# Mutating a minibinder against a KaiB family protein

The target is a circadian clock KaiB family protein from Mesorhizobium: MTRKLRADAPVRLRLYVAGDSPAMQTALECRHMILQRLGSRIEIEVIDILEDRHAARSAGILAAPTLSDDTQSPPRRLVGYLGAPEDVLGHFDLLGIGATS

The starting binder has 88 residues: NKKEKFKKKIKKLVLAPAEDEDEGFFSDEAFEKLIQKFLKLLVKNFGNNPELYIEFIEEFAKFMEEYFGLDFYPEEILELVKDLAAEQ

Here is the predicted structure of the unmutated complex.
């Protein structure tokens, strides 16, 4: 049985990045659009693996950008181009959360 | 010329999922499978030449960036291949 989603418990994702390449910029823009869409229902922590290599190594991150739900076992992740927020949200089963018509 | 043949193998390995991926990103399962295939191939062909690992990891990363826009961290991948080699 899946855990209930509570209105006061945001979904927590981590976006692992390194440097400032176009792929990182696209991923950060995707994060921004998701945050605008879902508001307080989601938090996306940005982890710069050049500054926190132990966190990335402990999580098994080999490449950036990687968007990850590390609260699951095993973690649910997308690795690569994150330029399509709808596809990203679909992968994490978040399309119905916070959507407005 | 062994190096050049192996670089062609790396490119072929990367291109197989590129032909099948429509969305430009990997699921965790597909990504892990690709990484494990590459690491096993590297140890198999160059396990006695670990000084060459970084060169081939960088070539793999170059193809992955070209076809998928990923930036790999060669030092982290180097640690994984060393661990795999030690398990042999």
């Amino acid at each position: 049985m899946t855990r209930k989603l509570r209105a006061d418990a945001p979904v927590r994702l981590r976006l692992y990045v390194a440097g400032d390449s176009p792929a990182m910029q696209t991923a950060l823009e995707c994060r921004h659009m998701i945050l605008q869409r879902l508001g307080s229902r989601i938090e996306i922590e940005v982890i710069d693996i050049l500054e926190d290599r132990h966190a990335a190594r402990s999580a098994g991150i080999l490449a950036a950008p990687t968007l990850s739900d590390d609260t699951q076992s095993p973690p649910r992740r997308l690795v690569g181009y994150l330029g399509a927020p709808e596809d990203v949200l679909g992968h994490f089963d978040l399309l119905g959360i916070g959507a407005t018509s | 010329n062994k190096k050049e043949k192996f670089k062609k193998k790396i490119k072929k390995l990367v291109l197989a999922p590129a032909e099948d991926e429509d969305e430009g990103f990997f699921s965790d399962e597909a990504f892990e499978k690709l990484i494990q295939k590459f690491l096993k191939l590297l140890v198999k062909n160059f396990g006695n030449n670990p000084e060459l690992y970084i060169e081939f990891i960088e070539e793999f990363a170059k193809f992955m960036e070209e076809y998928f826009g990923l930036d790999f961290y060669p030092e982290e991948i180097l640690e994984l291949v060393k661990d795999l080699a030690a398990e042999q």

The target site includes a strand (R77 to V79), loop residues I61 to P65 and G80 to G83, and two helical arginines, R53 and R57. All structures and outcomes here are computed, not measured. Each trial mutates the incumbent, the best binder so far.

## F72L+E75K

The starting binder has no reliable pose, so its contacts are unknown. Does the F72L+E75K variant bind more tightly?

No, it is predicted to bind about as tightly, and both mutations are dropped. Loop residue L72 rests on target A63 and helical K75 grazes target R53, without evident benefit.

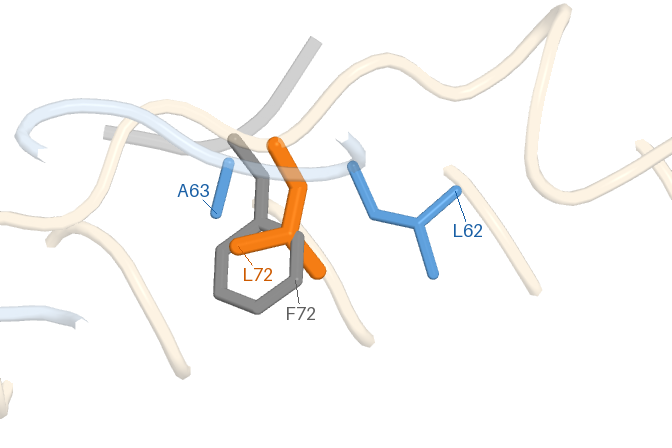
F72L beside target L62 and A63, with the old side chain gray, the new one orange and target residues blue. In every panel, a dashed line is a polar contact in that particular model; the text follows the consensus of the predictions, so the two can differ.

## E65K+Y73I

Neither helix 3 residue E65 nor loop residue Y73 has known contacts. Does E65K+Y73I disrupt association?

No, predicted association is promoted, making this the incumbent. I73 packs against target I49 and R53 and forms a backbone hydrogen bond with target L62, while K65 only brushes target S21. I73 looks the likelier contributor, though neither mutation is tested alone.

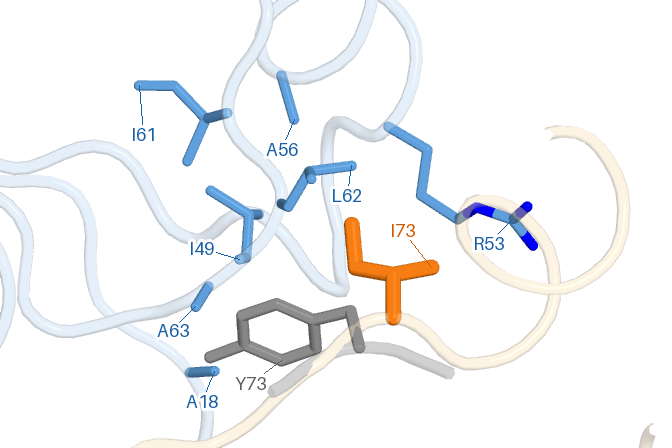
Y73I among target I49, R53, I61 and L62.

## G24A+K65L+E79W

G24 bonds backbone to backbone with target Y81, K65 brushes target S21, and E79 forms a salt bridge with target R57. Does G24A+K65L+E79W strengthen or weaken the complex?

It weakens the modelled complex, and the incumbent stays. No dependable pose emerges; losing glycine's flexibility or the charge pair may be responsible.

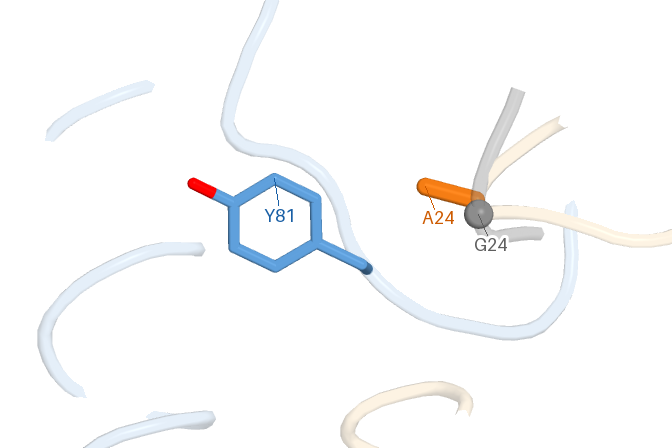
G24A beside target Y81.

## F26E+F31R+E76I

F26 shares a backbone bond with target V79, F31 in helix 2 covers target L62, A63 and V79, and E76 pairs with target R53. Is complex formation favoured or disfavoured by F26E+F31R+E76I?

Strongly disfavoured, in the prediction, with no clear pose. Putting a charge on a hydrophobic patch while removing a salt bridge is plausibly costly.

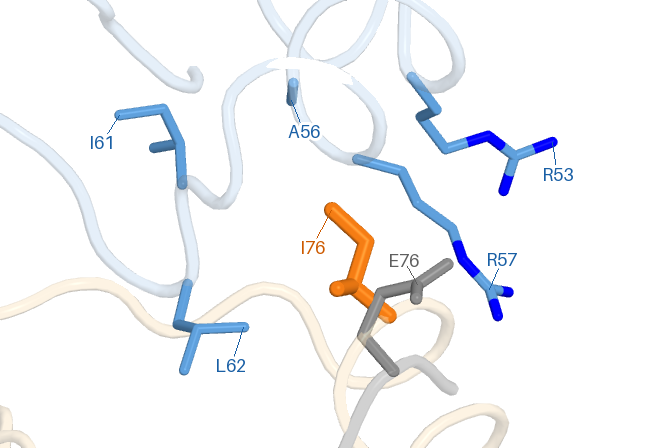
E76I near target R53, R57 and L62.

## E23Y

Loop residue E23 just reaches target Y81. Does the E23Y variant bind more tightly than the incumbent?

No, predicted binding is about the same, so E23 stays. Y23 makes no lasting target contact, suggesting that this position contributes little.

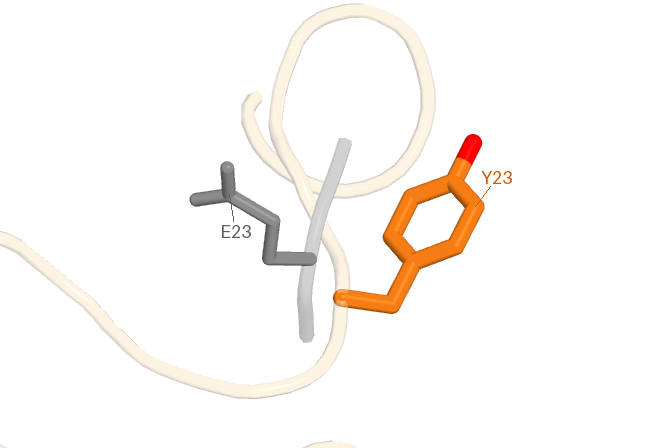
E23Y, with the old binder laid onto the new pose and no target residue close enough to draw.

## F72Y+E75S

F72 lies against target L62 and A63, and E75 grazes target R53. Does F72Y+E75S disrupt association?

Yes, predicted association is severely disrupted, and the pose becomes uncertain. Tyrosine's hydroxyl may suit this nonpolar patch poorly, though serine could also destabilize helix 4.

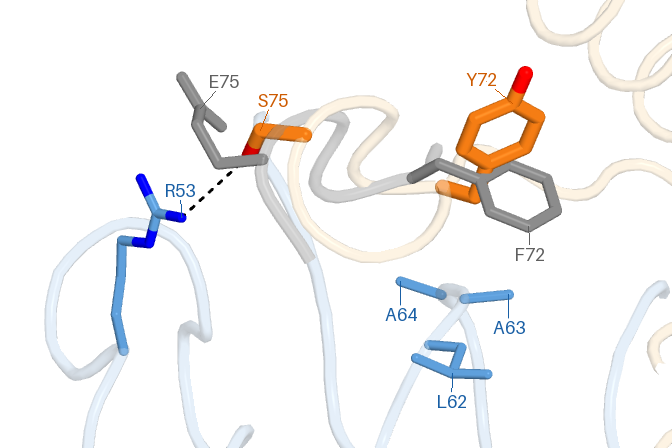
F72Y+E75S near target R53, L62 and A63.

## F25L+F72Y

Loop residue F25 rests on target L78 and G80, and F72 on target L62 and A63. Does F25L+F72Y strengthen or weaken the complex?

It weakens the predicted complex, leaving no trustworthy pose. A second loss involving Y72 casts suspicion on its hydroxyl without isolating it.

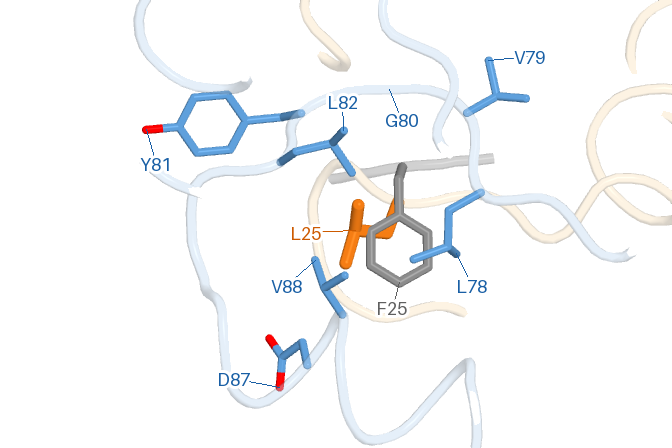
F25L beside target L78, G80 and L82.

## D28N+L70A

D28 in helix 2 skims target R77, while loop residue L70 packs against target V79 and G80. Is complex formation favoured or disfavoured by D28N+L70A?

Favoured, as computed, and both mutations are kept. N28 packs against target R77 and shares a backbone bond with it, while A70 only brushes target A63, A64, V79 and G80. Target Y81 gains packing from binder F25 and a backbone bond with binder F68. A smaller residue 70 may let the backbones approach, though N28 could matter as much.

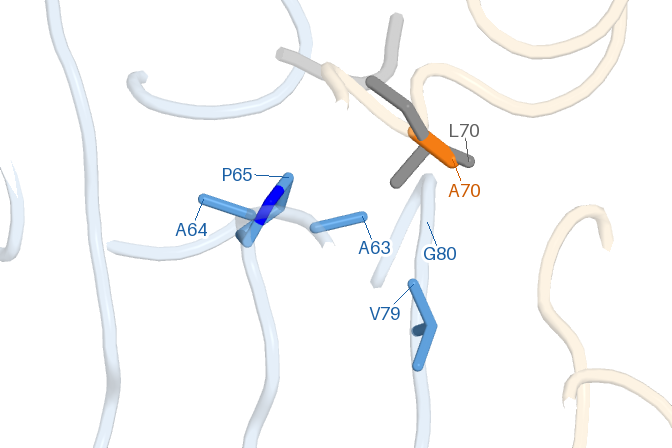
L70A among target A63, A64, V79 and G80.

## F26L

Loop residue F26 holds target V79 through a backbone hydrogen bond. Does the F26L variant bind more tightly?

Yes, it is predicted to, and it becomes the incumbent. L26 makes the same bond, so the contacts do not explain the gain.

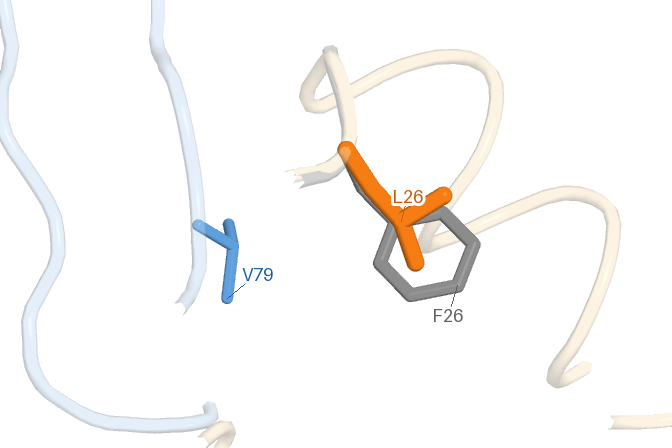
F26L beside target V79.

## F25S+A70M

F25 now spans target L78, G80, Y81, L82 and D87, while A70 lightly meets target A63, A64, V79 and G80. Does F25S+A70M disrupt association?

Yes, modelled association is severely disrupted. S25 makes only glancing contacts, and M70 presses on target A63, V79 and G80. Binder I77 and L80 gain packing on target L62, but binder I73 loses target I61 and L62, and binder E75 loses a salt bridge to target R53. Methionine's bulk may displace the loop.

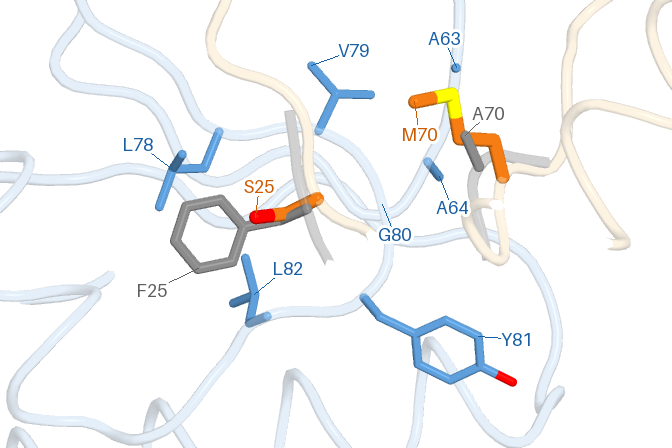
F25S+A70M near target A63, L78, V79 and G80.

## L26I+F68Y

L26 and helix 3 residue F68 form backbone bonds with target V79 and Y81, respectively. Does L26I+F68Y strengthen or weaken the complex?

It weakens the computed complex. Both bonds persist, I26 adds packing on target V79, and binder D71 reaches target M24, so the contacts leave the loss unexplained.

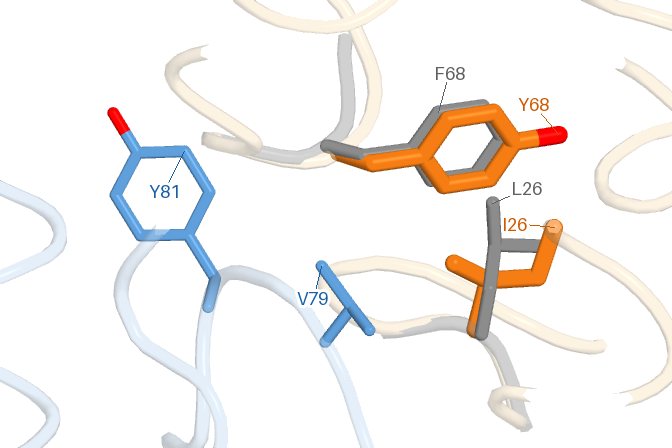
L26I+F68Y beside target V79 and Y81.

## F25S+K40E+F72I

F25 covers the patch around target L78 and L82, K40 has no steady target contact, and F72 grazes target L62 and A63. Is complex formation favoured or disfavoured by F25S+K40E+F72I?

Favoured, by prediction, and all three carry forward. S25 packs against target L78 and L82 and hydrogen-bonds to the backbone of target Y81 and G83. Contacts at E40 and I72 are unchanged. Binder D71 and L80 gain packing on target M24 and L62, respectively, while binder G24 loses its bond to target Y81.

Serine may trade aromatic packing for polar bonds, but its poor showing alongside M70 suggests that context matters.

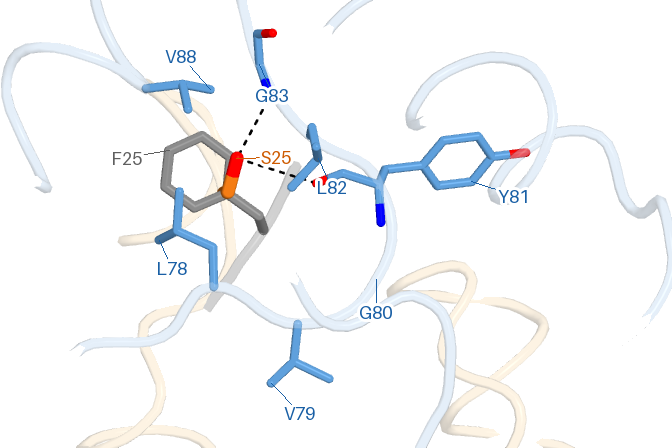
F25S among target L78, Y81, L82 and G83.

## G24K+I54K+F68G

G24 and I54 lack steady target contacts, while F68 bonds to the backbone of target Y81. Does the G24K+I54K+F68G variant bind more tightly?

No, it is expected to bind far less tightly. K24 skims target Y81, G68 skims target G80, K54 finds no target partner, and binder S25 loses its bond to target G83. Glycine and a new charge may unsettle helix 3.

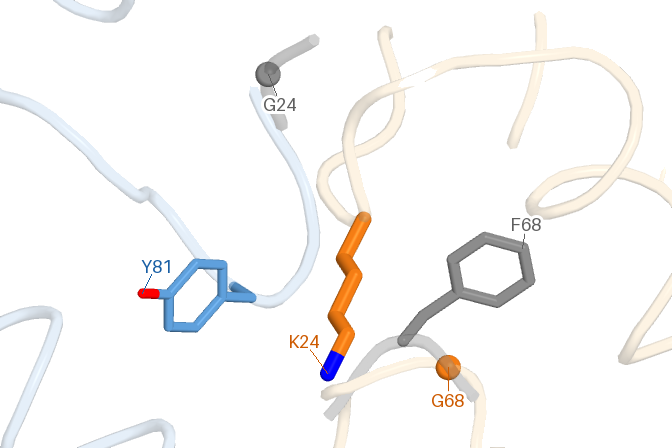
F68G and G24K beside target Y81.

## F68W+L80F

F68 bonds to target Y81, and L80 in helix 4 leans on target L62. Does F68W+L80F disrupt association?

Yes, predicted association suffers greatly. W68 keeps the backbone bond and binder I73 gains target A63, but F80 scarcely reaches target L62. The larger rings may fit poorly.

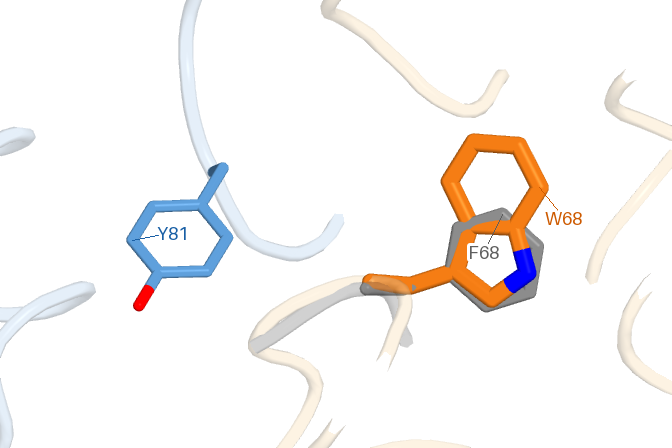
F68W beside target Y81.

## E32M+F68G+E76L

E32 has no stable target contact, F68 bonds to target Y81, and E76 now forms a salt bridge with target R57. Does E32M+F68G+E76L strengthen or weaken the complex?

It greatly weakens the modelled complex. M32 and L76 both meet target L62, G68 retains its bond, and binder S25 gains a backbone bond with target Y81. These contacts apparently cannot offset losing the salt bridge, the phenyl ring or both.

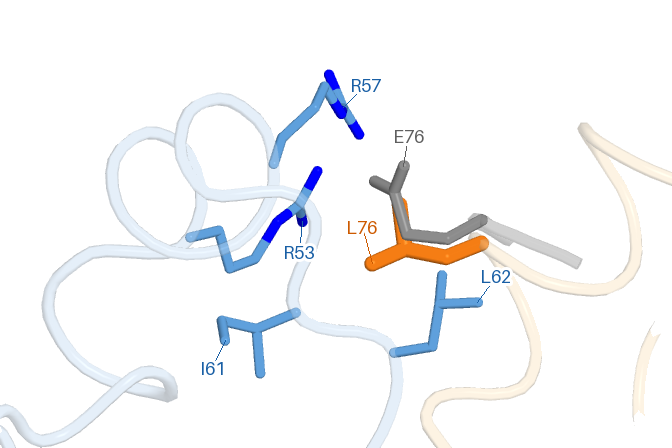
E76L near target R53, R57, I61 and L62.

## F68G+E76L

In the incumbent, F68 still bonds to target Y81 and E76 pairs with target R57. Is complex formation favoured or disfavoured by F68G+E76L?

Strongly disfavoured, as modelled, so the loss does not require E32M. G68 brushes target G80 and Y81, and L76 brushes target R53, I61 and L62. Binder G69, D71 and I73 gain contacts, but binder S25 loses its bond to target G83. Either the missing charge or a looser helix could be responsible.

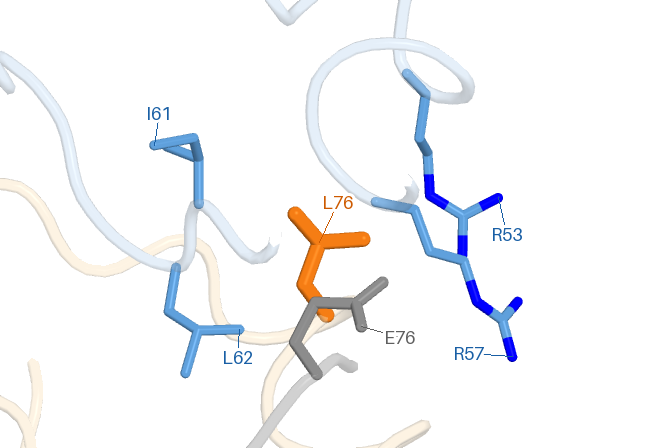
E76L with target R53, R57, I61 and L62.

## What does this target want from a binder?

The best design carries F25S+L26 in its first interface loop, through F25S+F26L, together with D28N+K40E+E65K+L70A+F72I+Y73I. It has a confident modelled interface and is predicted to bind far better than the start: NKKEKFKKKIKKLVLAPAEDEDEGSLSNEAFEKLIQKFLELLVKNFGNNPELYIEFIEEFAKFMKEYFGADIIPEEILELVKDLAAEQ

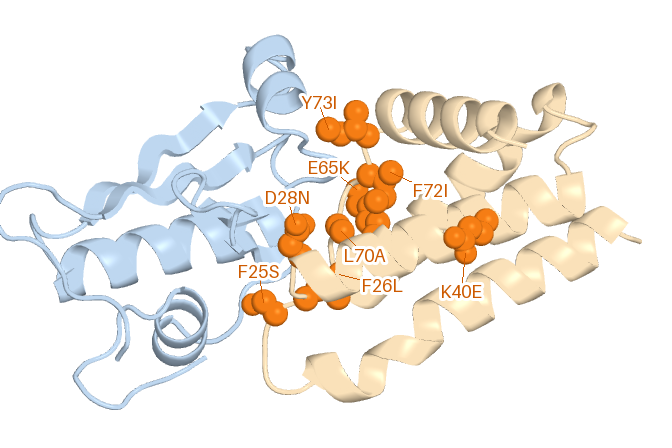
The final complex, with the target pale blue, the binder pale orange and mutated side chains as orange spheres.

The predictions favour backbone pairing, joining binder L26, N28, F68, D71 and I73 to target V79, R77, Y81, A64 and L62, respectively. Hydrophobic binder residues F31, I73, I77 and L80 surround target L62, and acidic E76 meets target R57. They also favour leucine at binder position 26, the only isolated gain, and, in combination, a small residue at 70, phenylalanine at 68, a nonpolar residue at 72 and serine at 25 where it can reach the target backbone.

Changes to avoid, all judged within combinations, include charges at binder positions 26 and 31, methionine at 70, tyrosine at 72, phenylalanine at 80, hydrophobic residues at 76, and glycine or larger rings at 68.